The binder covered a pocket on the FKBP-type prolyl isomerase domain of FK506-binding protein 4 from Candida glabrata. Aromatic side chains lined this pocket, acidic residues lay at its rim, and a neighbouring loop presented a leucine and a proline. All structures and binding effects described here were computed predictions, not experimental observations.

Target sequence: GSKVGMRYIGKLKNGKVFDKNTSGKPFYFKLHRGEVIKGWDIGVTGMAIGGERRIVIPAPYAYGKQTLPGIPANSELTFDVKLVSLK

Starting nanobody (VHH): EVQLVESGGRLVRTGGSLRLSCAASGDTFDINAMGWFRQAPGKEREVVAEIRLDDGTTWHADFVKGRFTISRDNAKNTVYLQMNSLKPEDTAVYYCAARTRSLVRVWAYHWGQGTQVTVSS

Predicted complex (target, then binder):
Amino acid sequence: GSKVGMRYIGKLKNGKVFDKNTSGKPFYFKLHRGEVIKGWDIGVTGMAIGGERRIVIPAPYAYGKQTLPGIPANSELTFDVKLVSLK
Amino acid sequence: EVQLVESGGRLVRTGGSLRLSCAASGDTFDINAMGWFRQAPGKEREVVAEIRLDDGTTWHADFVKGRFTISRDNAKNTVYLQMNSLKPEDTAVYYCAARTRSLVRVWAYHWGQGTQVTVSS
């Protein structure tokens, strides 16, 4: 339930960036409230402020079979994340 | 809530053209992009095209490049899909979609009700 603020870079398996938050307002959400894809709730749990992680998310924990602009169905995703706020 | 209303789907012959429209209305919050998805019978819904509302950047799936063009009328909060050189394989329900800036949110996309496009041989 903690509210976290995150910086991130999201990449496809081939290294192509599909989404990022590296400046401006951080991305805020509440942990374990179903606000974000499953791989994020799992992958960012236990981070400390200022901490950085690389999380590799299999498709069932990301977007599954749904295609998105530039993201094929069944894509594995890699995020480099940094926790910048924890409340 | 954002409300999306599609129009323009109908029966056309192979080789024909069709223009789909999607008007957005309601609670205008951080919608960052609008686009089109389609779903043929027995198939997964797939992205067709997207236009970013901040800078007008477009993206088109490879299977429609050269045939379909997404565009926008900022004054009317409306996006269009111009569909040329239609093939029977393009037969599907076409859905308008709108999304927020961050793709990691579960509710990143809002969906319209869909409009049927049928391409006869």
């Amino acid at each position: 339930g903690s509210k976290v603020g995150m910086r991130y870079i999201g990449k496809l398996k081939n290294g192509k960036v599909f989404d990022k938050n590296t400046s401006g307002k951080p991305f805020y959400f509440k942990l374990h409230r179903g606000e974000v894809i499953k791989g994020w709730d799992i992958g960012v749990t236990g981070m400390a402020i200022g901490g950085e992680r690389r999380i590799v998310i299999p498709a069932p924990y990301a977007y599954g079979k749904q295609t998105l602009p530039g993201i094929p169905a069944n894509s594995e995703l890699t995020f480099d994340v940094k926790l910048v706020s924890l409340k | 809530e954002v409300q999306l209303v599609e129009s323009g789907g109908r029966l056309v012959r192979t080789g024909g053209s069709l223009r789909l429209s999607c008007a957005a209305s309601g609670d205008t919050f951080d919608i960052n992009a609008m686009g089109w998805f389609r779903q043929a019978p027995g198939k997964e819904r797939e992205v067709v095209a997207e236009i970013r509302l901040d800078d007008g950047t477009t993206w088109h799936a490879d299977f429609v490049k050269g045939r379909f063009t997404i565009s926008r009328d900022n004054a009317k909060n409306t996006v269009y899909l111009q569909m040329n050189s239609l093939k029977p394989e393009d037969t599907a329900v076409y859905y308008c979609a709108a999304r927020t800036r961050s793709l990691v949110r579960v509710w990143a996309y809002h969906w319209g009700q869909g409009t049927q496009v049928t391409v006869s041989s």

Residues were numbered sequentially along each chain, without an antibody numbering scheme. The binder's third complementarity-determining region (CDR3) placed V104 against target F27, W40 and F79, while its framework and CDR2 met the target loop around L68 and P69. Each round was compared with the parent sequence, the best design up to that point.

## Round 1: E50->G + L103->R

Binder E50, in CDR2, rested against target P69, and the backbone of L103, in CDR3, hydrogen-bonded to target D19 and Y63. Replacing both was predicted to be very harmful. No reliable pose emerged, and the effects of the two replacements could not be separated.

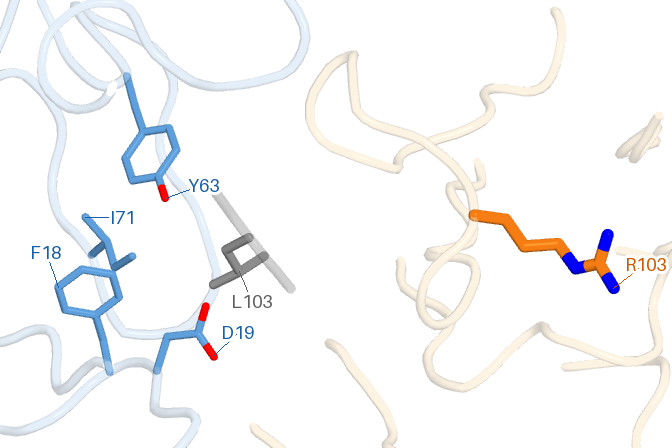
L103->R laid onto the parent's pose near target F18, D19, Y63 and I71, with the old side chain gray, the new one orange and target residues blue. Each close-up shows one of several predicted models, with close polar atoms joined by dashes; the discussion ignores those that don't recur across predictions.

## Round 2: W59->D

Aspartate replaced the CDR2 tryptophan that lay against target P69 and G70. The change was predicted to be severely harmful, and the binder could not be placed with confidence. Aromatic rings stack well on proline, so a small, charged side chain probably left this patch poorly covered.

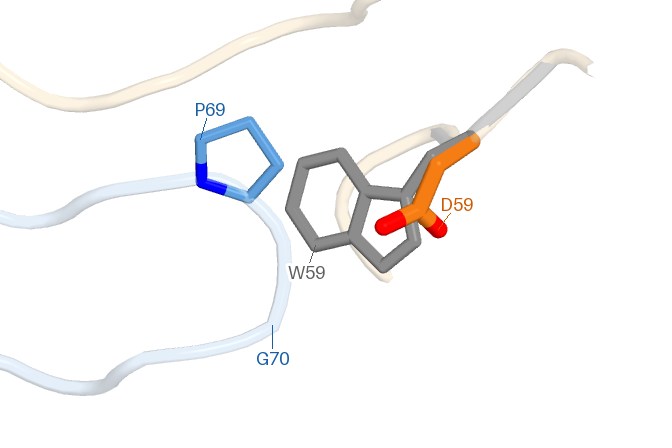
W59->D laid onto the parent's pose, beside target P69 and G70.

## Round 3: W59->I + R105->Y

Binder W59 covered target P69 and G70, while R105 in CDR3 touched target F27, hydrogen-bonded to the Y28 backbone and formed a salt bridge with E35. The pair was predicted to be highly harmful and gave no dependable pose. Losing the broad ring, the positive charge or both may have been responsible.

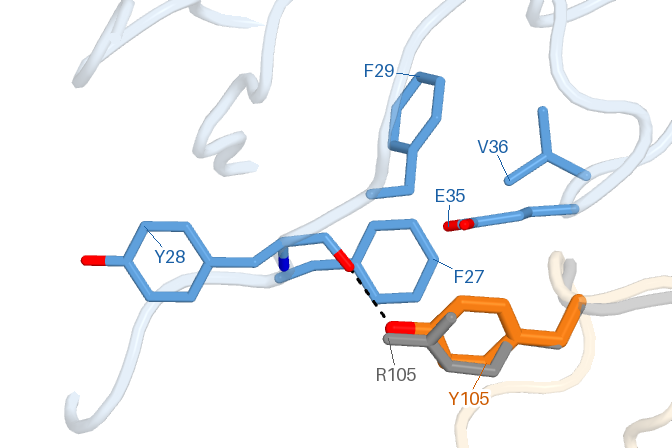
R105->Y with target F27, Y28 and E35.

## Round 4: S102->R

In CDR3, S102 hydrogen-bonded to target Y8 and leaned on F27. Arginine here was predicted to be harmful. The pose was uncertain, but a long, positively charged side chain may have been a poor match for this edge of the pocket.

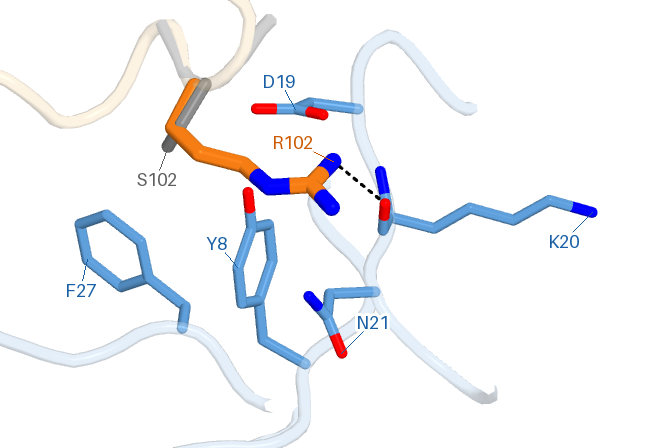
S102->R among target Y8, D19, K20, N21 and F27.

## Round 5: R105->K

Lysine took the place of the binder arginine that engaged target F27, Y28 and E35, with an effect predicted to be harmful. K105 touched only target F27. Positive charge alone therefore seemed insufficient, perhaps because arginine's branched guanidinium group can reach a backbone carbonyl and a carboxylate at once.

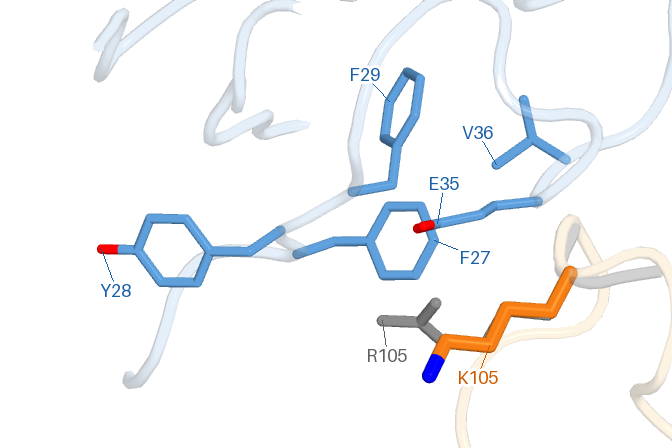
R105->K beside target F27, Y28 and E35.

## Round 6: R101->G + S102->G

Binder R101 only grazed target D19, whereas its CDR3 neighbour S102 contacted target Y8 and F27. Converting both to glycine was predicted to be harmful and left the pose unresolved. Consecutive glycines may have loosened the loop, in addition to removing its side-chain contacts there.

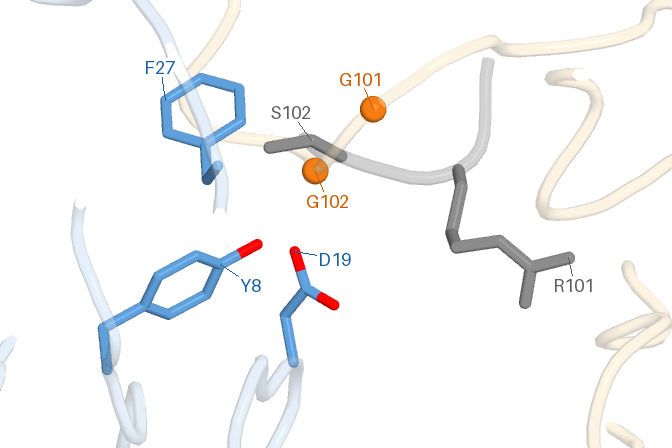
R101->G + S102->G near target Y8, D19 and F27.

## Round 7: V106->A

V106 in CDR3 formed a backbone-to-backbone hydrogen bond with target E35 and lay against E35 and V36. Alanine was predicted to be helpful, and the variant became the parent sequence. A106 kept the same contacts, so they did not explain the gain. A smaller side chain may simply have fitted more easily beside the target loop.

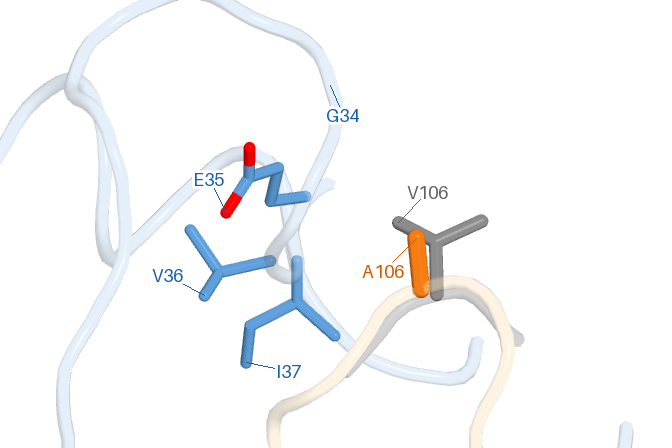
V106->A alongside target G34, E35, V36 and I37.

## Round 8: L103->M + W107->Y

In the new parent, binder L103 touched target D19 as well as making its backbone bonds, and W107 in CDR3 rested on target E35. Together these replacements were predicted to be very harmful. Although both were chemically conservative, no trustworthy pose resulted, and the cause remained unclear.

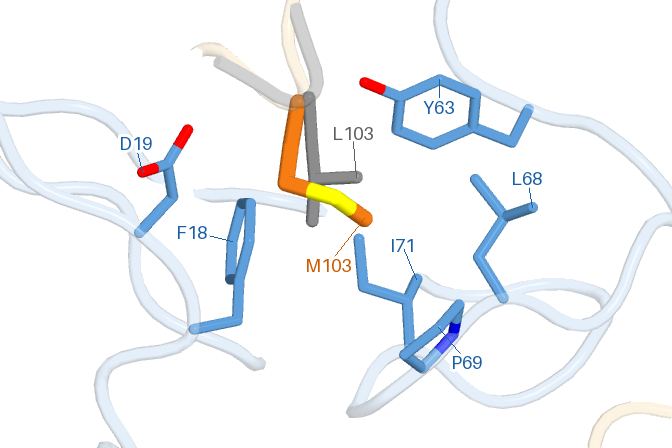
L103->M amid target F18, D19, Y63 and I71.

## Round 9: R105->Q

Glutamine was substituted for binder R105, which contacted target F27, Y28 and E35. This was predicted to be harmful. Like lysine, Q105 retained only the contact with target F27. Its neutral amide could not form a salt bridge and was probably too short to reach the target backbone.

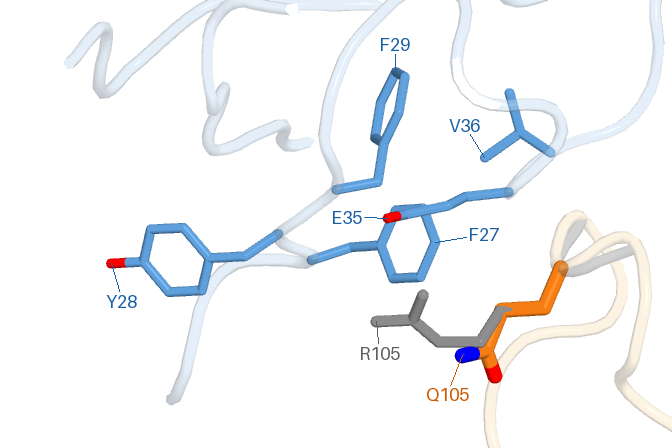
R105->Q next to target F27, Y28 and E35.

## Round 10: L103->R + W107->N

Binder L103 met target D19 and Y63, and W107 lay against target E35. The double replacement was predicted to be helpful and was carried forward.

R103 preserved leucine's contacts, added hydrogen bonds to the backbone of target F18 and P69, and touched I71. N107 made no persistent contact, and binder R105 lost its bonds to target Y28 and E35. Arginine's bridge across the pocket plausibly outweighed these losses, although neither replacement was tested alone. The result also cast suspicion on E50->G in round 1.

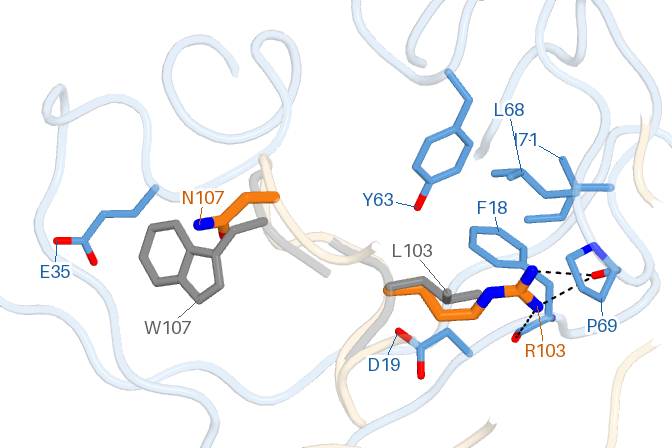
L103->R + W107->N with target F18, D19, E35, Y63, P69 and I71.

## Round 11: S102->M + R103->A

Binder S102 contacted target Y8 and F27, and R103 spanned the gap between target F18 and P69. Exchanging them for methionine and alanine was predicted to be strongly harmful. The binder had no well-defined placement, possibly because neither new side chain could donate a hydrogen bond.

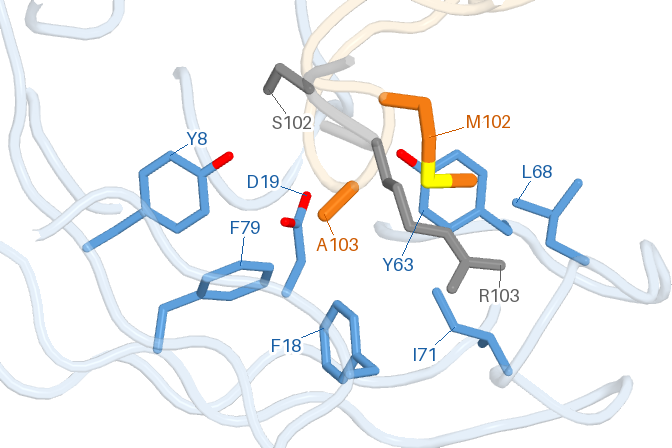
S102->M + R103->A near target Y8, F18, D19 and Y63.

## Round 12: R103->H + R105->V

Of these binder arginines, R103 bonded to target F18, D19, Y63 and P69, while R105 now touched only target F27. Their replacement was predicted to be very harmful.

H103 hydrogen-bonded to target Y8 and lay against Y8, N21 and F27. V105 met target F27, W40 and F79 and bonded to the I37 backbone, and binder A106 stopped packing against target E35. Because V105 had acquired the contacts typical of binder V104, the loop appeared to have slipped by one residue into a less favourable register.

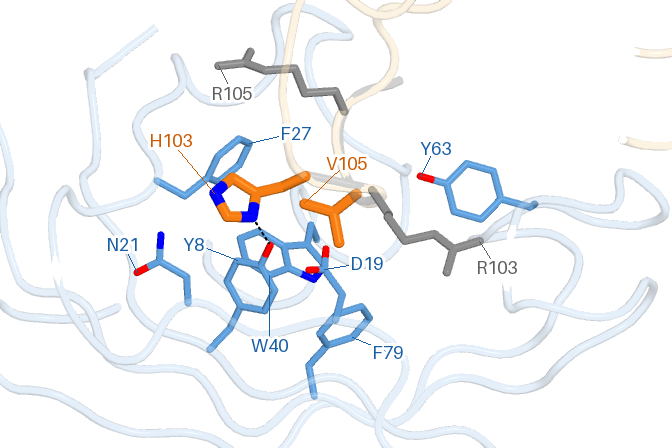
R103->H + R105->V among target Y8, N21, F27, W40 and F79.

## Round 13: R103->S + A106->K

Serine replaced the binder arginine linking target F18 and P69, and lysine replaced the alanine beside target E35 and V36. The combination was predicted to be severely harmful, with no credible pose. Serine was presumably too short to make the link, and lysine may have crowded a position suited to a small residue.

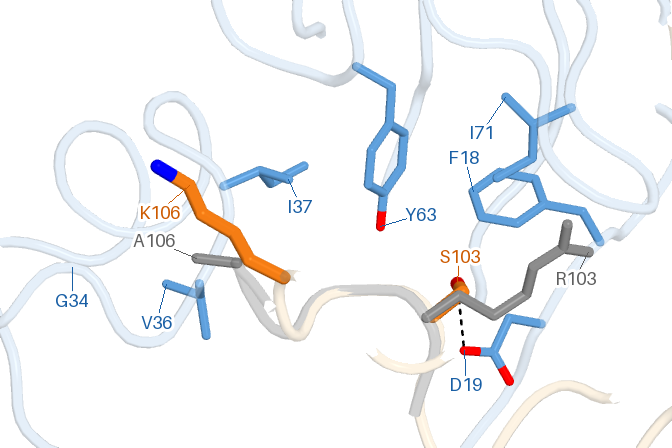
R103->S + A106->K with target F18, D19, G34, V36 and Y63.

## Round 14: T28->I

Binder T28, in CDR1, had no lasting contact with the target. Isoleucine was predicted to be harmless but brought no clear benefit, so the parent sequence was retained. I28 also stayed out of the interface, which probably accounted for the tolerance.

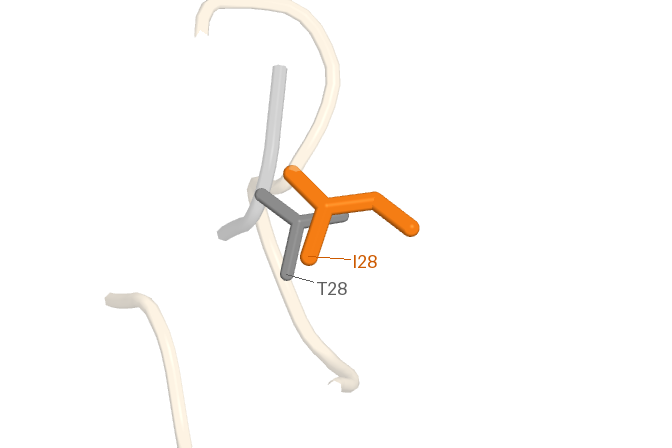
T28->I, with no target residue close enough to be drawn.

## Round 15: Y109->V

Near the end of CDR3, Y109 lay against target L68. Valine was predicted to be highly harmful, and the pose became uncertain. The short, branched side chain probably could not reach the target leucine, which the tyrosine ring had enclosed together with binder F37 and V47.

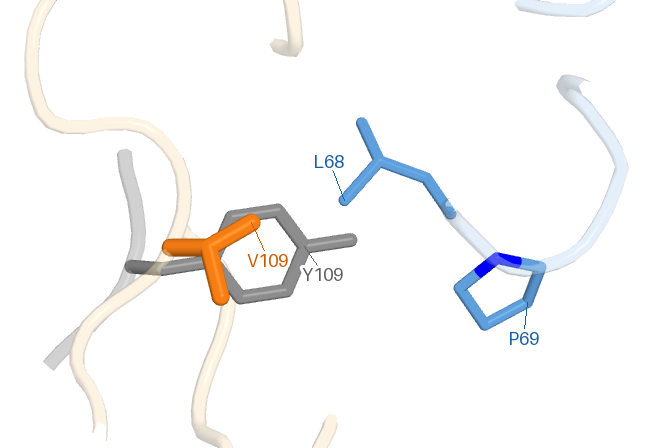
Y109->V beside target L68 and P69.

## Round 16: S102->V + R103->I

The side chain of binder S102 hydrogen-bonded to target Y8, and that of R103 to the backbone of target F18 and P69. Making both hydrophobic was predicted to be very harmful. V102 still touched target F27, I103 met target F18 and D19 and kept its backbone bonds, and binder V104 gained contact with target I37. This packing apparently could not compensate for the missing side-chain hydrogen bonds.

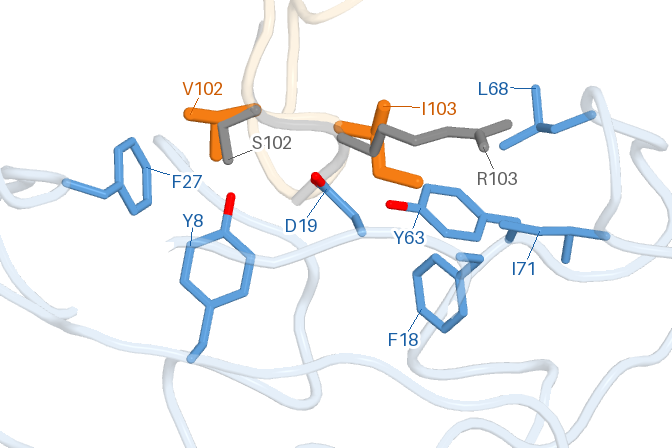
S102->V + R103->I amid target Y8, F18, D19, F27 and Y63.

## Round 17: T100->G

T100 sat early in CDR3 and made no stable contact with the target. Glycine was predicted to be helpful and entered the parent sequence. G100 made no stable contact either, but binder R105 regained its bonds to target Y28 and E35, while A106 lost its packing against target E35. The benefit was probably indirect, with glycine's backbone freedom letting the loop settle differently.

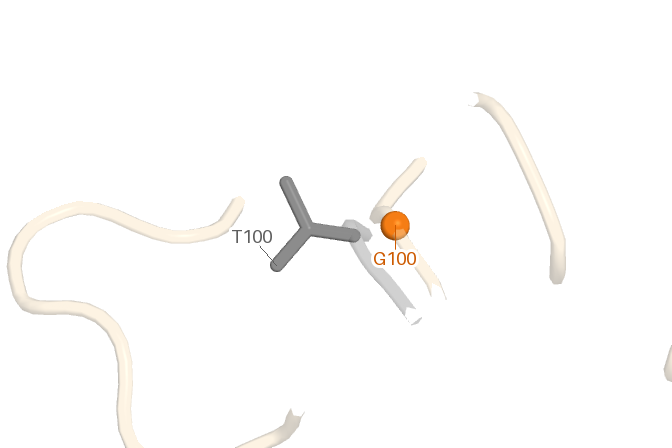
T100->G, with no target residue near enough to be shown.

## Round 18: S102->E

Glutamate replaced the binder serine that contacted target Y8 and F27. It was predicted to be harmless, performing about as well as the parent, and was not kept. E102 touched target F27 without bonding to Y8. Binder R105 again lost its bonds to target Y28 and E35, while A106 recovered its packing there against E35. The contacts did not readily explain why these losses cost so little.

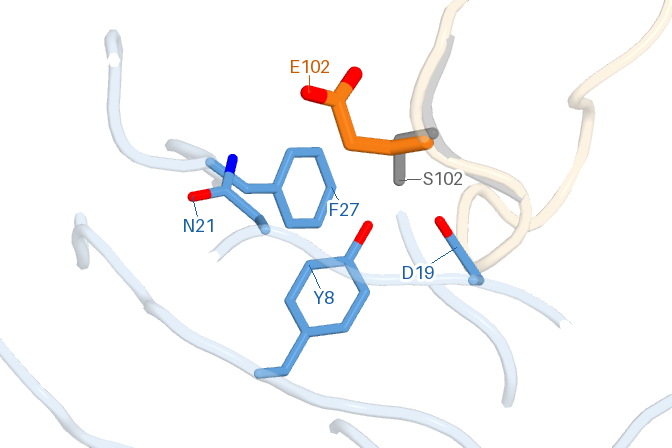
S102->E near target Y8, D19, N21 and F27.

## The final design and the target's preferences

The best design carried T100->G + L103->R + V106->A + W107->N and was predicted to bind far better than the starting nanobody. In its confidently modelled interface, binder R101 also formed a salt bridge with target D19 and a hydrogen bond to the K20 backbone.

Final sequence: EVQLVESGGRLVRTGGSLRLSCAASGDTFDINAMGWFRQAPGKEREVVAEIRLDDGTTWHADFVKGRFTISRDNAKNTVYLQMNSLKPEDTAVYYCAARGRSRVRANAYHWGQGTQVTVSS

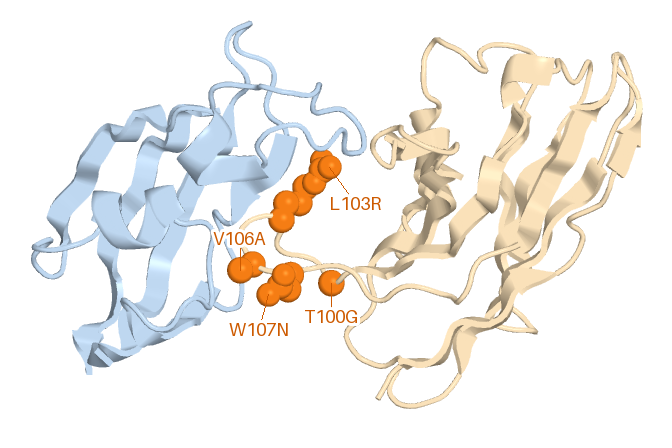
The final complex, with the target pale blue, the binder pale orange and side chains that differ from the start as orange spheres.

The predictions favoured a CDR3 with a hydrophobic residue in the aromatic pocket and an arginine on either side. Binder V104, never itself replaced, occupied the pocket, R103 reached the backbone of target F18 and P69, and R105 engaged target Y28 and E35. Small residues were preferred at binder positions 100 and 106, and W107 was dispensable when R103 was introduced with its replacement. Binder position 102 accepted serine or glutamate more readily than arginine.

Outside the pocket, the predictions favoured keeping the aromatic binder residues W59 and Y109 against the target's L68 to G70 loop, alongside binder F37, V47 and E50. They argued against shrinking those rings or substituting lysine or glutamine for R105. Every variant that removed R103 was also predicted to be very harmful, although each carried a second replacement.